Target, an antibiotic biosynthesis monooxygenase from Actinopolymorpha: MADLFKWDQDLLSGEAYDELLTRLEAGGAGSPAGRFYHVCYGRPDHLKIVDVWDSPRHFQEFAEELMPVLVDLGGKPMEADVCPVYDISRPPWKGTATPGCLLARFEPPGMNGSQYEEIMKRLAEAGYGEPPERLYHVCYREERGLRMISVWQNGQAYRACFEQVVRICLDLRIPGVPLAEPAVQDVHHLIDGSPLVPSSRS

Starting binder, a nanobody (VHH): EVQLVESGGGLVQPGGSLTLSCAASGFTFSTFIVAWYRQAPGKKRELVAGITSKGKEFYMDSVKGRFTISRDNAKNSVYLQMNSLRAEDTAVYYCAALTYVDTFVLYWGQGTLVTVSS

Co-folded model of the target and the binder:
Amino acid sequence: MADLFKWDQDLLSGEAYDELLTRLEAGGAGSPAGRFYHVCYGRPDHLKIVDVWDSPRHFQEFAEELMPVLVDLGGKPMEADVCPVYDISRPPWKGTATPGCLLARFEPPGMNGSQYEEIMKRLAEAGYGEPPERLYHVCYREERGLRMISVWQNGQAYRACFEQVVRICLDLRIPGVPLAEPAVQDVHHLIDGSPLVPSSRS
Amino acid sequence: EVQLVESGGGLVQPGGSLTLSCAASGFTFSTFIVAWYRQAPGKKRELVAGITSKGKEFYMDSVKGRFTISRDNAKNSVYLQMNSLRAEDTAVYYCAALTYVDTFVLYWGQGTLVTVSS
């Protein structure tokens, strides 16, 4: 069972974050066991992080290497929100951040598993089940319902898919779904550590 | 009934030394990253020093070379040795313990006052 880790406060500046990555890689902790996904996003002066891990134990092992480097760079240990993962979807290849890459959050009030599954089913029927521009999708459980984070190659692809999500939610009478274009945030860096899916054409 | 109890605070002159202790009850430190934070009057709480479950130490720049953190898992305790104390070290010092084993847990102590004054 996977867990999503998110920090709702800045850990480091963009320059300090980039140096953190360099030091972790140099020390052998750049690709820790059990990390499925890492995305750093937001403004360069206000960066946030979401991780997906196979277990909290593997994150703890990584944190042993992370904390001294983080503190040396002016960061500090901070409380993470740790949420059980409900669903993950990603392409069989590993993406990298490019200009225009973004992270989108969808936080409908009170969404349950049946509503989520029906939305995903209808998205698939509309041709948006596995859009190639969606580099990662994770649905996770919080106290007030299911929430989603998606990483997209570009904003146009995201908006096209989200437009279908809104229409589907209206048809299903799901209350509280935002009808205005949501704010999305730029991806600063991402690391796709997920196991590769076998491919007939790799 | 989980508790972290700090001790060892007090009044000390500049250049002096103190040892702070943090003892855990109701849980075992062995899988926790333990850190000391401090909060001076009118200032935000800031990290001072920490030690990972495997014994890796880390320090804020202003205390490097003056403060030493250590852990004794058999006594379920963590210690902060503070040497060459300065007036700007005056603060309430808090012990914090965190772990991600099984689930995220963060515990705080009640704090111990350190006053550095002539």
């Amino acid at each position: 069972m996977a867990d999503l880790f998110k920090w709702d406060q800045d850990l480091l500046s963009g320059e300090a974050y980039d140096e953190l990555l360099t030091r972790l890689e140099a020390g052998g902790a750049g690709s820790p066991a059990g990390r499925f996904y890492h995305v750093c996003y937001g403004r360069p002066d206000h960066l946030k992080i979401v991780d997906v891990w196979d277990s909290p134990r593997h994150f703890q092992e990584f944190a042993e290497e992370l904390m001294p480097v983080l503190v040396d760079l002016g960061g500090k240990p901070m409380e993470a929100d740790v949420c059980p993962v409900y669903d993950i979807s990603r392409p069989p290849w590993k993406g990298t951040a490019t200009p225009g890459c973004l992270l989108a959050r969808f936080e409908p009030p009170g969404m349950n598993g049946s509503q989520y599954e029906e939305i995903m089913k209808r998205l698939a029927e509309a041709g948006y089940g596995e859009p190639p521009e969606r580099l990662y999708h994770v649905c996770y459980r919080e106290e007030r319902g299911l929430r989603m984070i998606s990483v997209w190659q570009n904003g146009q692809a995201y908006r096209a898919c989200f437009e279908q999500v809104v229409r589907i939610c209206l048809d299903l009478r799901i209350p509280g779904v935002p009808l205005a274009e949501p704010a999305v945030q730029d991806v600063h860096h991402l690391i796709d550590g997920s196991p590769l899916v076998p491919s007939s054409r790799s | 009934e989980v508790q972290l109890v700090e001790s060892g605070g007090g009044l000390v002159q500049p250049g002096g030394s103190l040892t702070l202790s943090c003892a855990a009850s109701g849980f075992t430190f062995s899988t926790f990253i333990v850190a000391w934070y401090r909060q001076a009057p009118g200032k935000k709480r800031e990290l001072v020093a920490g030690i990972t479950s495997k014994g890796k130490e880390f320090y804020m720049d202003s205390v490097k070379g003056r403060f030493t953190i250590s852990r004794d898992n058999a006594k379920n305790s963590v210690y902060l040795q503070m040497n060459s104390l300065r007036a700007e070290d005056t603060a309430v010092y808090y012990c914090a313990a965190l772990t991600y084993v099984d689930t995220f847990v963060l515990y705080w102590g009640q704090g111990t006052l350190v006053t550095v004054s002539s």

The site on the target ran along a helical stretch from Pro56 to Asp72, continued through a loop and strand from Pro77 to Val82, and included Phe5. Numbering is sequential along each chain and follows no antibody scheme. All structures and effects on binding came from computer prediction, and none was measured.

At the start, the binder's CDR2 laid Phe58 on a hydrophobic patch formed by target Met67, Pro68 and Val71. Binder Thr52, Ser53 and Lys54 hydrogen-bonded to target Glu64, while binder Lys56 and Lys64 formed salt bridges with target Glu65 and Asp72, respectively. Ile33 in CDR1 touched target Ala63, and framework Leu47 touched target Val71. In CDR3, Tyr100 lay against target Phe5, Pro56, Phe59 and Gln60, Val101 against Gln60, and Phe104 against Glu79. Each round modified the baseline, meaning the best binder so far.

Round 1 combined Phe58 to Leu, Tyr59 to Ile and Val101 to Leu, and ranked far lower than the starting design. The variant had no reliable placement on the target, so its contacts were unknown. Leucine may have covered the hydrophobic patch less well than the phenyl ring, but the three effects could not be separated.

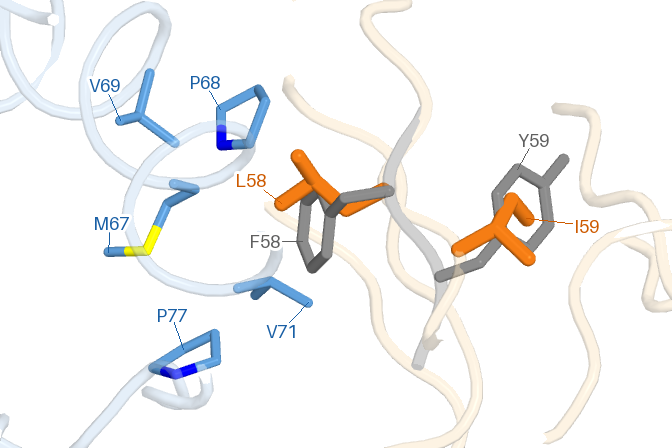
Phe58 to Leu and Tyr59 to Ile are overlaid on the earlier pose near target Met67, Pro68 and Val71, with old side chains gray, new ones orange and target residues blue. Throughout, dashed lines are the polar contacts of just the one model drawn; the description keeps to bonds found in a majority of the models.

Round 2, Val105 to Thr in CDR3, was predicted to stabilize the complex. Neither side chain made steady contact with the target. Elsewhere, binder Ile33 gained packing against target Glu64, binder Leu98 gained a backbone hydrogen bond to target Gln60, and binder Phe104 moved from target Glu79 to Phe5 and Val82. Exchanging a methyl group for a hydroxyl may therefore have acted indirectly, through the way the loop settled. Thr105 entered the baseline.

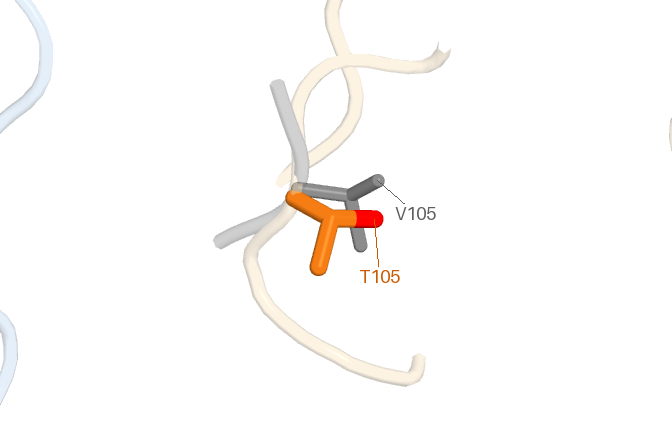
Val105 to Thr is shown with no target residue close enough to draw.

In round 3, Tyr59 to Thr ranked lower than the new baseline. Both residues only grazed target Val71, so the contacts did not explain the difference.

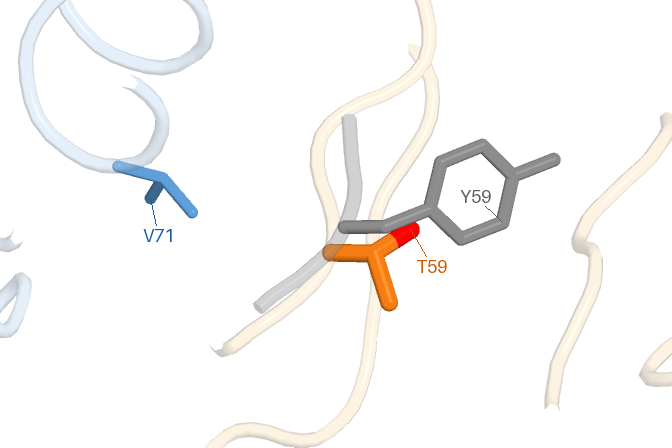
Tyr59 to Thr is shown beside target Val71.

Round 4 brought together Lys56 to Tyr, Tyr59 to Leu and Phe104 to Val, a set predicted to be highly damaging. No dependable bound structure emerged. The replacements removed the charge that had paired with target Glu65 and the ring that had rested on target Phe5 and Val82, although no single one could be blamed.

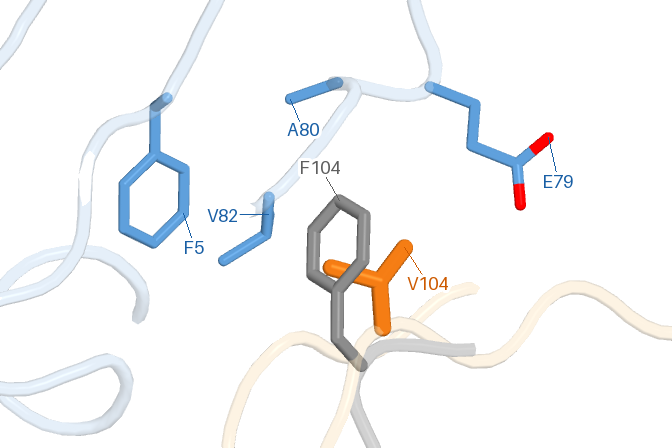
Phe104 to Val is shown with target Phe5, Glu79, Ala80 and Val82.

Ile33 to Val, Phe104 to Ile and Leu106 to Gly, tried in round 5, were predicted to destabilize the complex. Binder Val33 still reached target Glu64 but lost Ala63. Ile104 gave up target Phe5 and Val82, and Gly106 merely brushed target Glu79, where the leucine had packed. The binder's Lys56 salt bridge and Leu98 hydrogen bond also disappeared. Shrinking three hydrophobic side chains together probably loosened the fit.

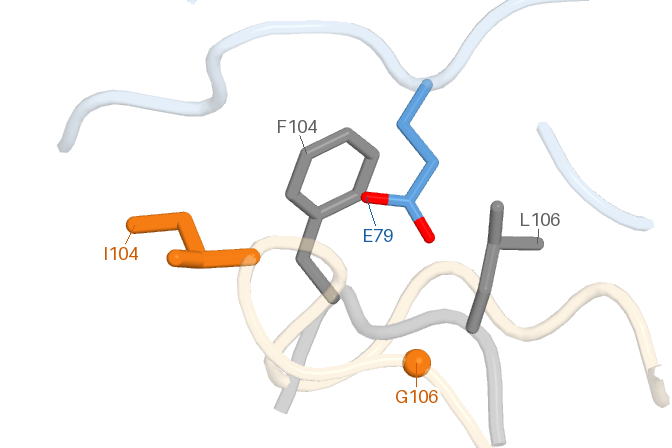
Phe104 to Ile and Leu106 to Gly are shown near target Glu79, with the old binder overlaid on the new pose.

Round 6 changed Ser53 to Thr and was predicted to be harmful. Threonine kept the hydrogen bonding to target Glu64 and added packing against it, but the binder's Lys56 salt bridge and Leu98 hydrogen bond were lost. Making room for the extra methyl group may have shifted the binder.

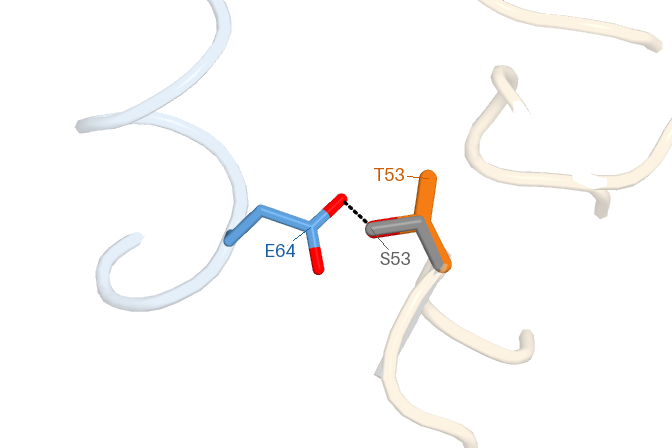
Ser53 to Thr is shown beside target Glu64.

With Ser53 to Gly, Phe58 to Glu and Tyr100 to Arg, round 7 ranked far lower. The binder could not be positioned with confidence. Glycine removed a hydroxyl that had bonded to target Glu64, and charged groups replaced the rings that had covered the Met67 patch and target Pro56 and Phe59. Burying charge against nonpolar surfaces is generally costly and may have contributed.

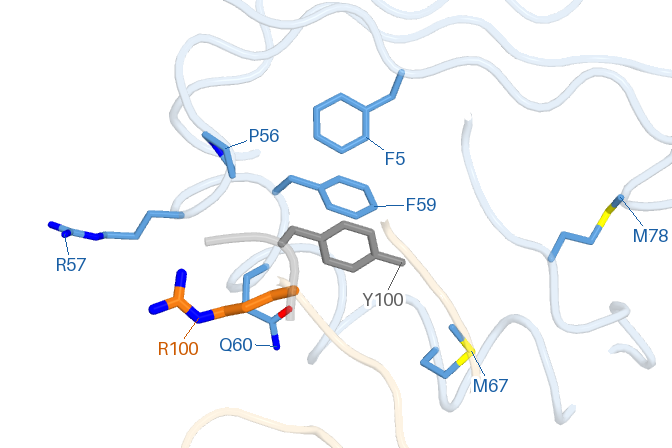
Tyr100 to Arg is shown among target Phe5, Pro56, Phe59 and Gln60.

Round 8 introduced Ile33 to His, Lys56 to Met and Phe58 to Lys, and was predicted to destabilize the complex severely. Its binding geometry was uncertain. Two hydrophobic contact residues had become polar or charged, and methionine could not form a salt bridge with target Glu65. Any of these changes might have mattered.

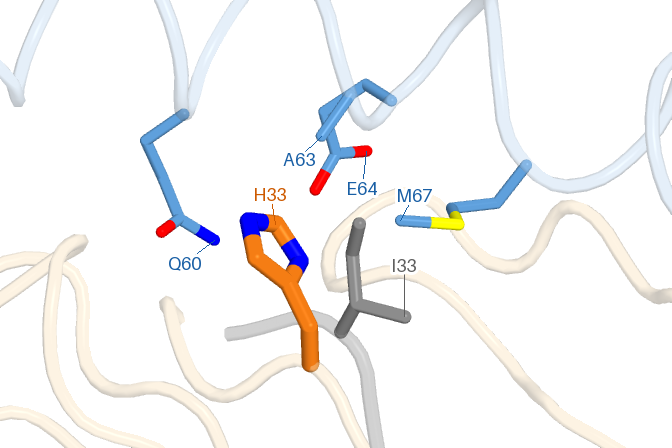
Ile33 to His is overlaid on the earlier pose near target Gln60, Ala63, Glu64 and Met67.

In round 9, Thr52 to Val, Lys56 to His and Tyr100 to Ile were predicted to be very harmful. There was no trustworthy pose to inspect. Valine lacked the hydroxyl that Thr52 had offered target Glu64, the mostly neutral histidine was probably a poor partner for target Glu65, and isoleucine had no flat ring to lay across target Pro56 and Phe59.

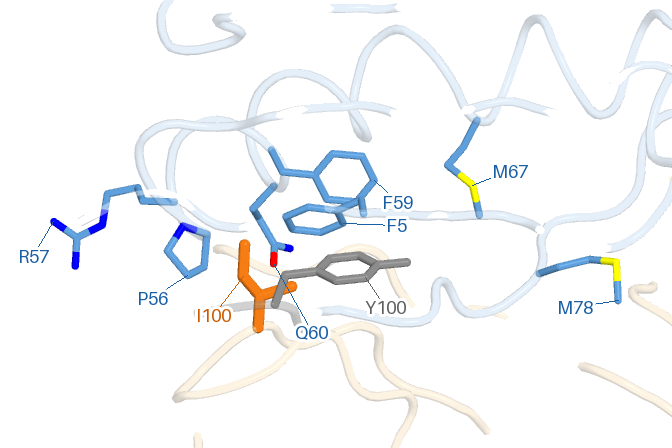
Tyr100 to Ile is shown among target Phe5, Pro56, Phe59 and Gln60.

Round 10 tested Ile33 to Arg, Phe58 to Leu and Phe104 to Ser, and ranked far below the baseline. The prediction settled on no clear arrangement. A long, charged arginine may have fitted poorly where isoleucine had met target Ala63 and Glu64, but two aromatic contact residues were removed at the same time.

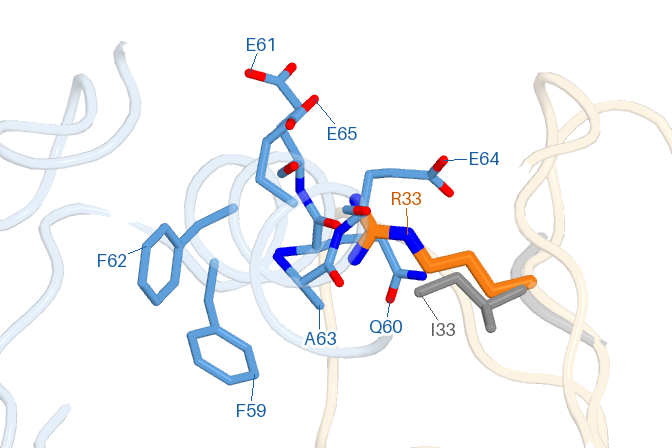
Ile33 to Arg is overlaid on the earlier pose beside target residues Phe59 through Glu65.

Phe58 to Trp, the sole replacement in round 11, was predicted to be severely damaging. Phenylalanine had fitted against target Met67, Pro68 and Val71, whereas the tryptophan variant found no convincing pose. Since both are aromatic, this suggested that the patch was sensitive to size and shape.

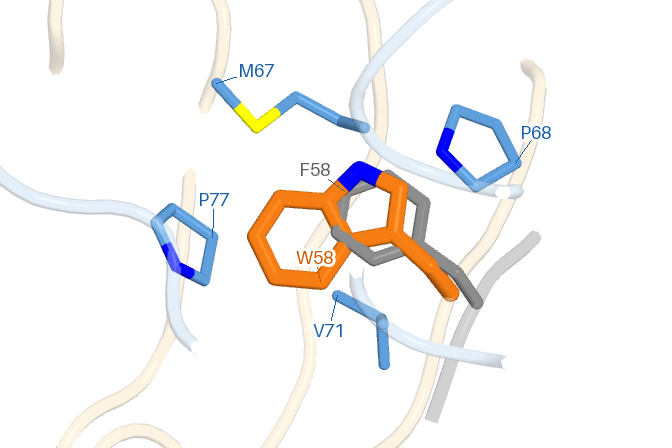
Phe58 to Trp is shown with target Met67, Pro68, Val71 and Pro77.

Round 12, Leu98 to Val, ranked lower. The backbone hydrogen bond to target Gln60 gave way to a glancing contact, and binder Phe104 regained packing against target Glu79. Valine branches close to the backbone and may have altered the path of CDR3.

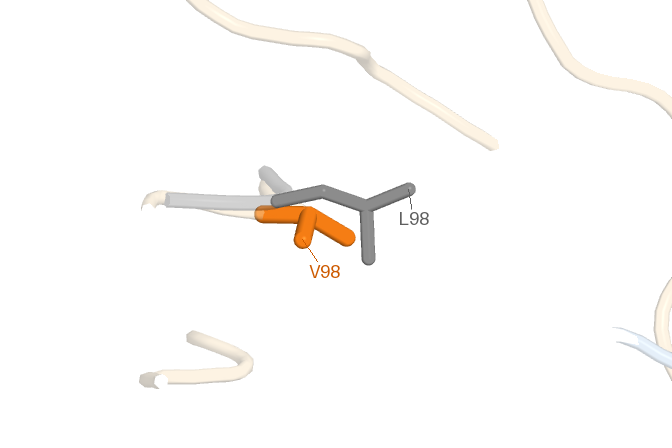
Leu98 to Val is shown with no target residue within drawing range.

In round 13, Lys54 to Arg was predicted to destabilize the complex. Lys54 formed a salt bridge with target Glu65 in the baseline, and arginine preserved it, but binder Lys56 lost its bridge to the same glutamate and Leu98 lost its hydrogen bond. The larger guanidinium group may have crowded out the nearby lysine.

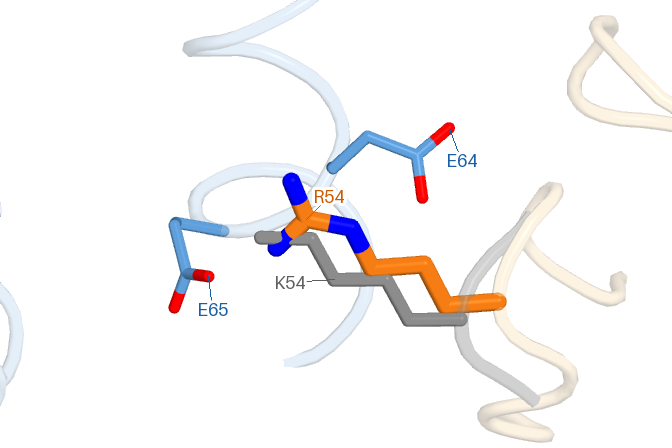
Lys54 to Arg is shown with target Glu64 and Glu65.

Round 14 took Tyr59 to Ala, which was predicted to be harmful. Contact with target Val71 remained marginal, and the binder's Lys56 salt bridge was lost. Taken with round 3, this hinted that the tyrosine supported the shape of CDR2.

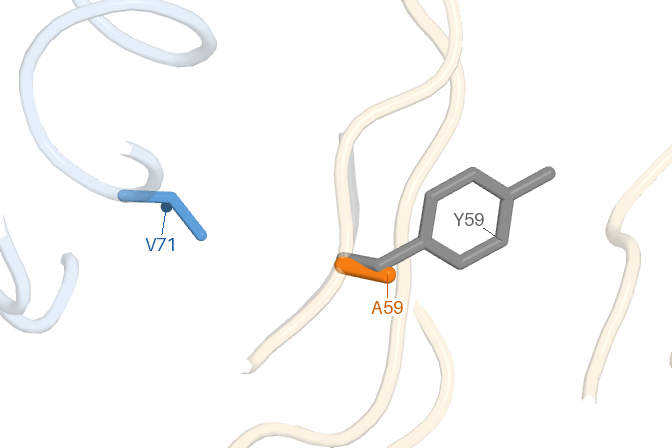
Tyr59 to Ala is shown beside target Val71.

Round 15 combined Thr99 to Leu, Thr103 to Gly and Phe104 to Asn, and was predicted to be advantageous. Thr103 had made no steady contact, but Gly103 formed a backbone-to-backbone hydrogen bond with target Val82. Asn104 left target Phe5 and Val82 and only skimmed Glu79 and Ala80, while position 99 stayed marginal to target Gln60. Binder Phe32 gained packing against Gln60, as did Tyr100 against Val82. Glycine's flexibility may have let CDR3 approach the target strand, although no variant isolated it. The binder's Lys56 salt bridge and Leu98 hydrogen bond were lost here too, so their loss alone was an incomplete explanation for earlier setbacks. All three replacements were kept.

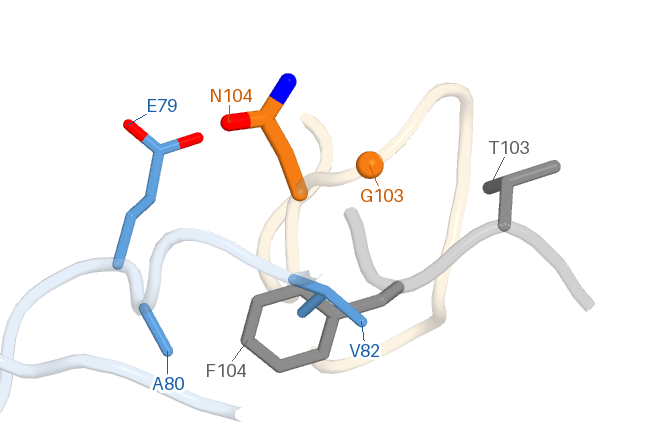
Phe104 to Asn and Thr103 to Gly are shown near target Glu79, Ala80 and Val82, with the old binder overlaid on the new pose.

The best design carried Thr99 to Leu, Thr103 to Gly, Phe104 to Asn and Val105 to Thr. It ranked far higher than the start, and its interface was predicted with moderate confidence.

Final binder: EVQLVESGGGLVQPGGSLTLSCAASGFTFSTFIVAWYRQAPGKKRELVAGITSKGKEFYMDSVKGRFTISRDNAKNSVYLQMNSLRAEDTAVYYCAALLYVDGNTLYWGQGTLVTVSS

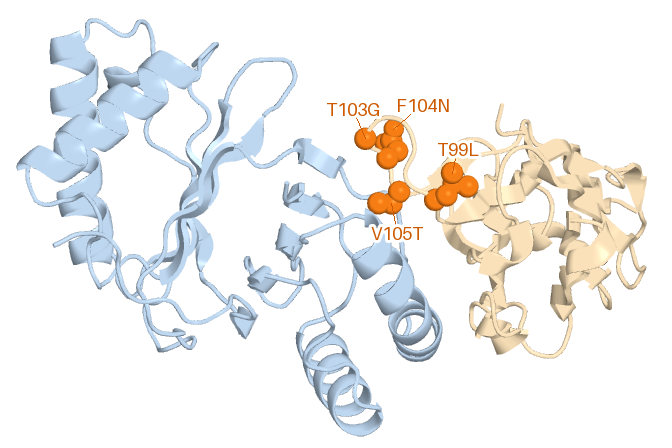
The final complex is shown with the target pale blue, the binder pale orange and side chains that differ from the start as orange spheres.

Overall, the predictions favored a binder that kept its hold on the target's helical stretch. Phe58 covered target Met67, Pro68 and Val71, accompanied by hydrophobic Ile33 and Leu47. A small hydroxyl side chain at binder position 53 suited target Glu64, and binder Lys64, which was never varied, paired with target Asp72.

Along the target's loop and strands, the favored CDR3 placed aromatic Tyr100 against Val82 as well as helical Pro56, the Gly103 backbone against that of Val82, and Leu106 against Glu79. Binder Thr105, initially out of contact, ended up using both sides of its chemistry, packing against target Phe5 and Phe59 and hydrogen-bonding to the Ala80 backbone. Framework Tyr37 and Trp108 added hydrogen bonds to the target's Pro77 backbone and Glu79, respectively.

The predictions argued most strongly against replacing binder Phe58, since every variant that did so ranked far lower, although only tryptophan was tested alone. They also disfavored smaller residues at Tyr59, sets of replacements that stripped several packing or polar groups at once, and even the conservative changes Ser53 to Thr, Lys54 to Arg and Leu98 to Val. The predicted gains came from adjusting CDR3 while leaving CDR1 and CDR2 intact.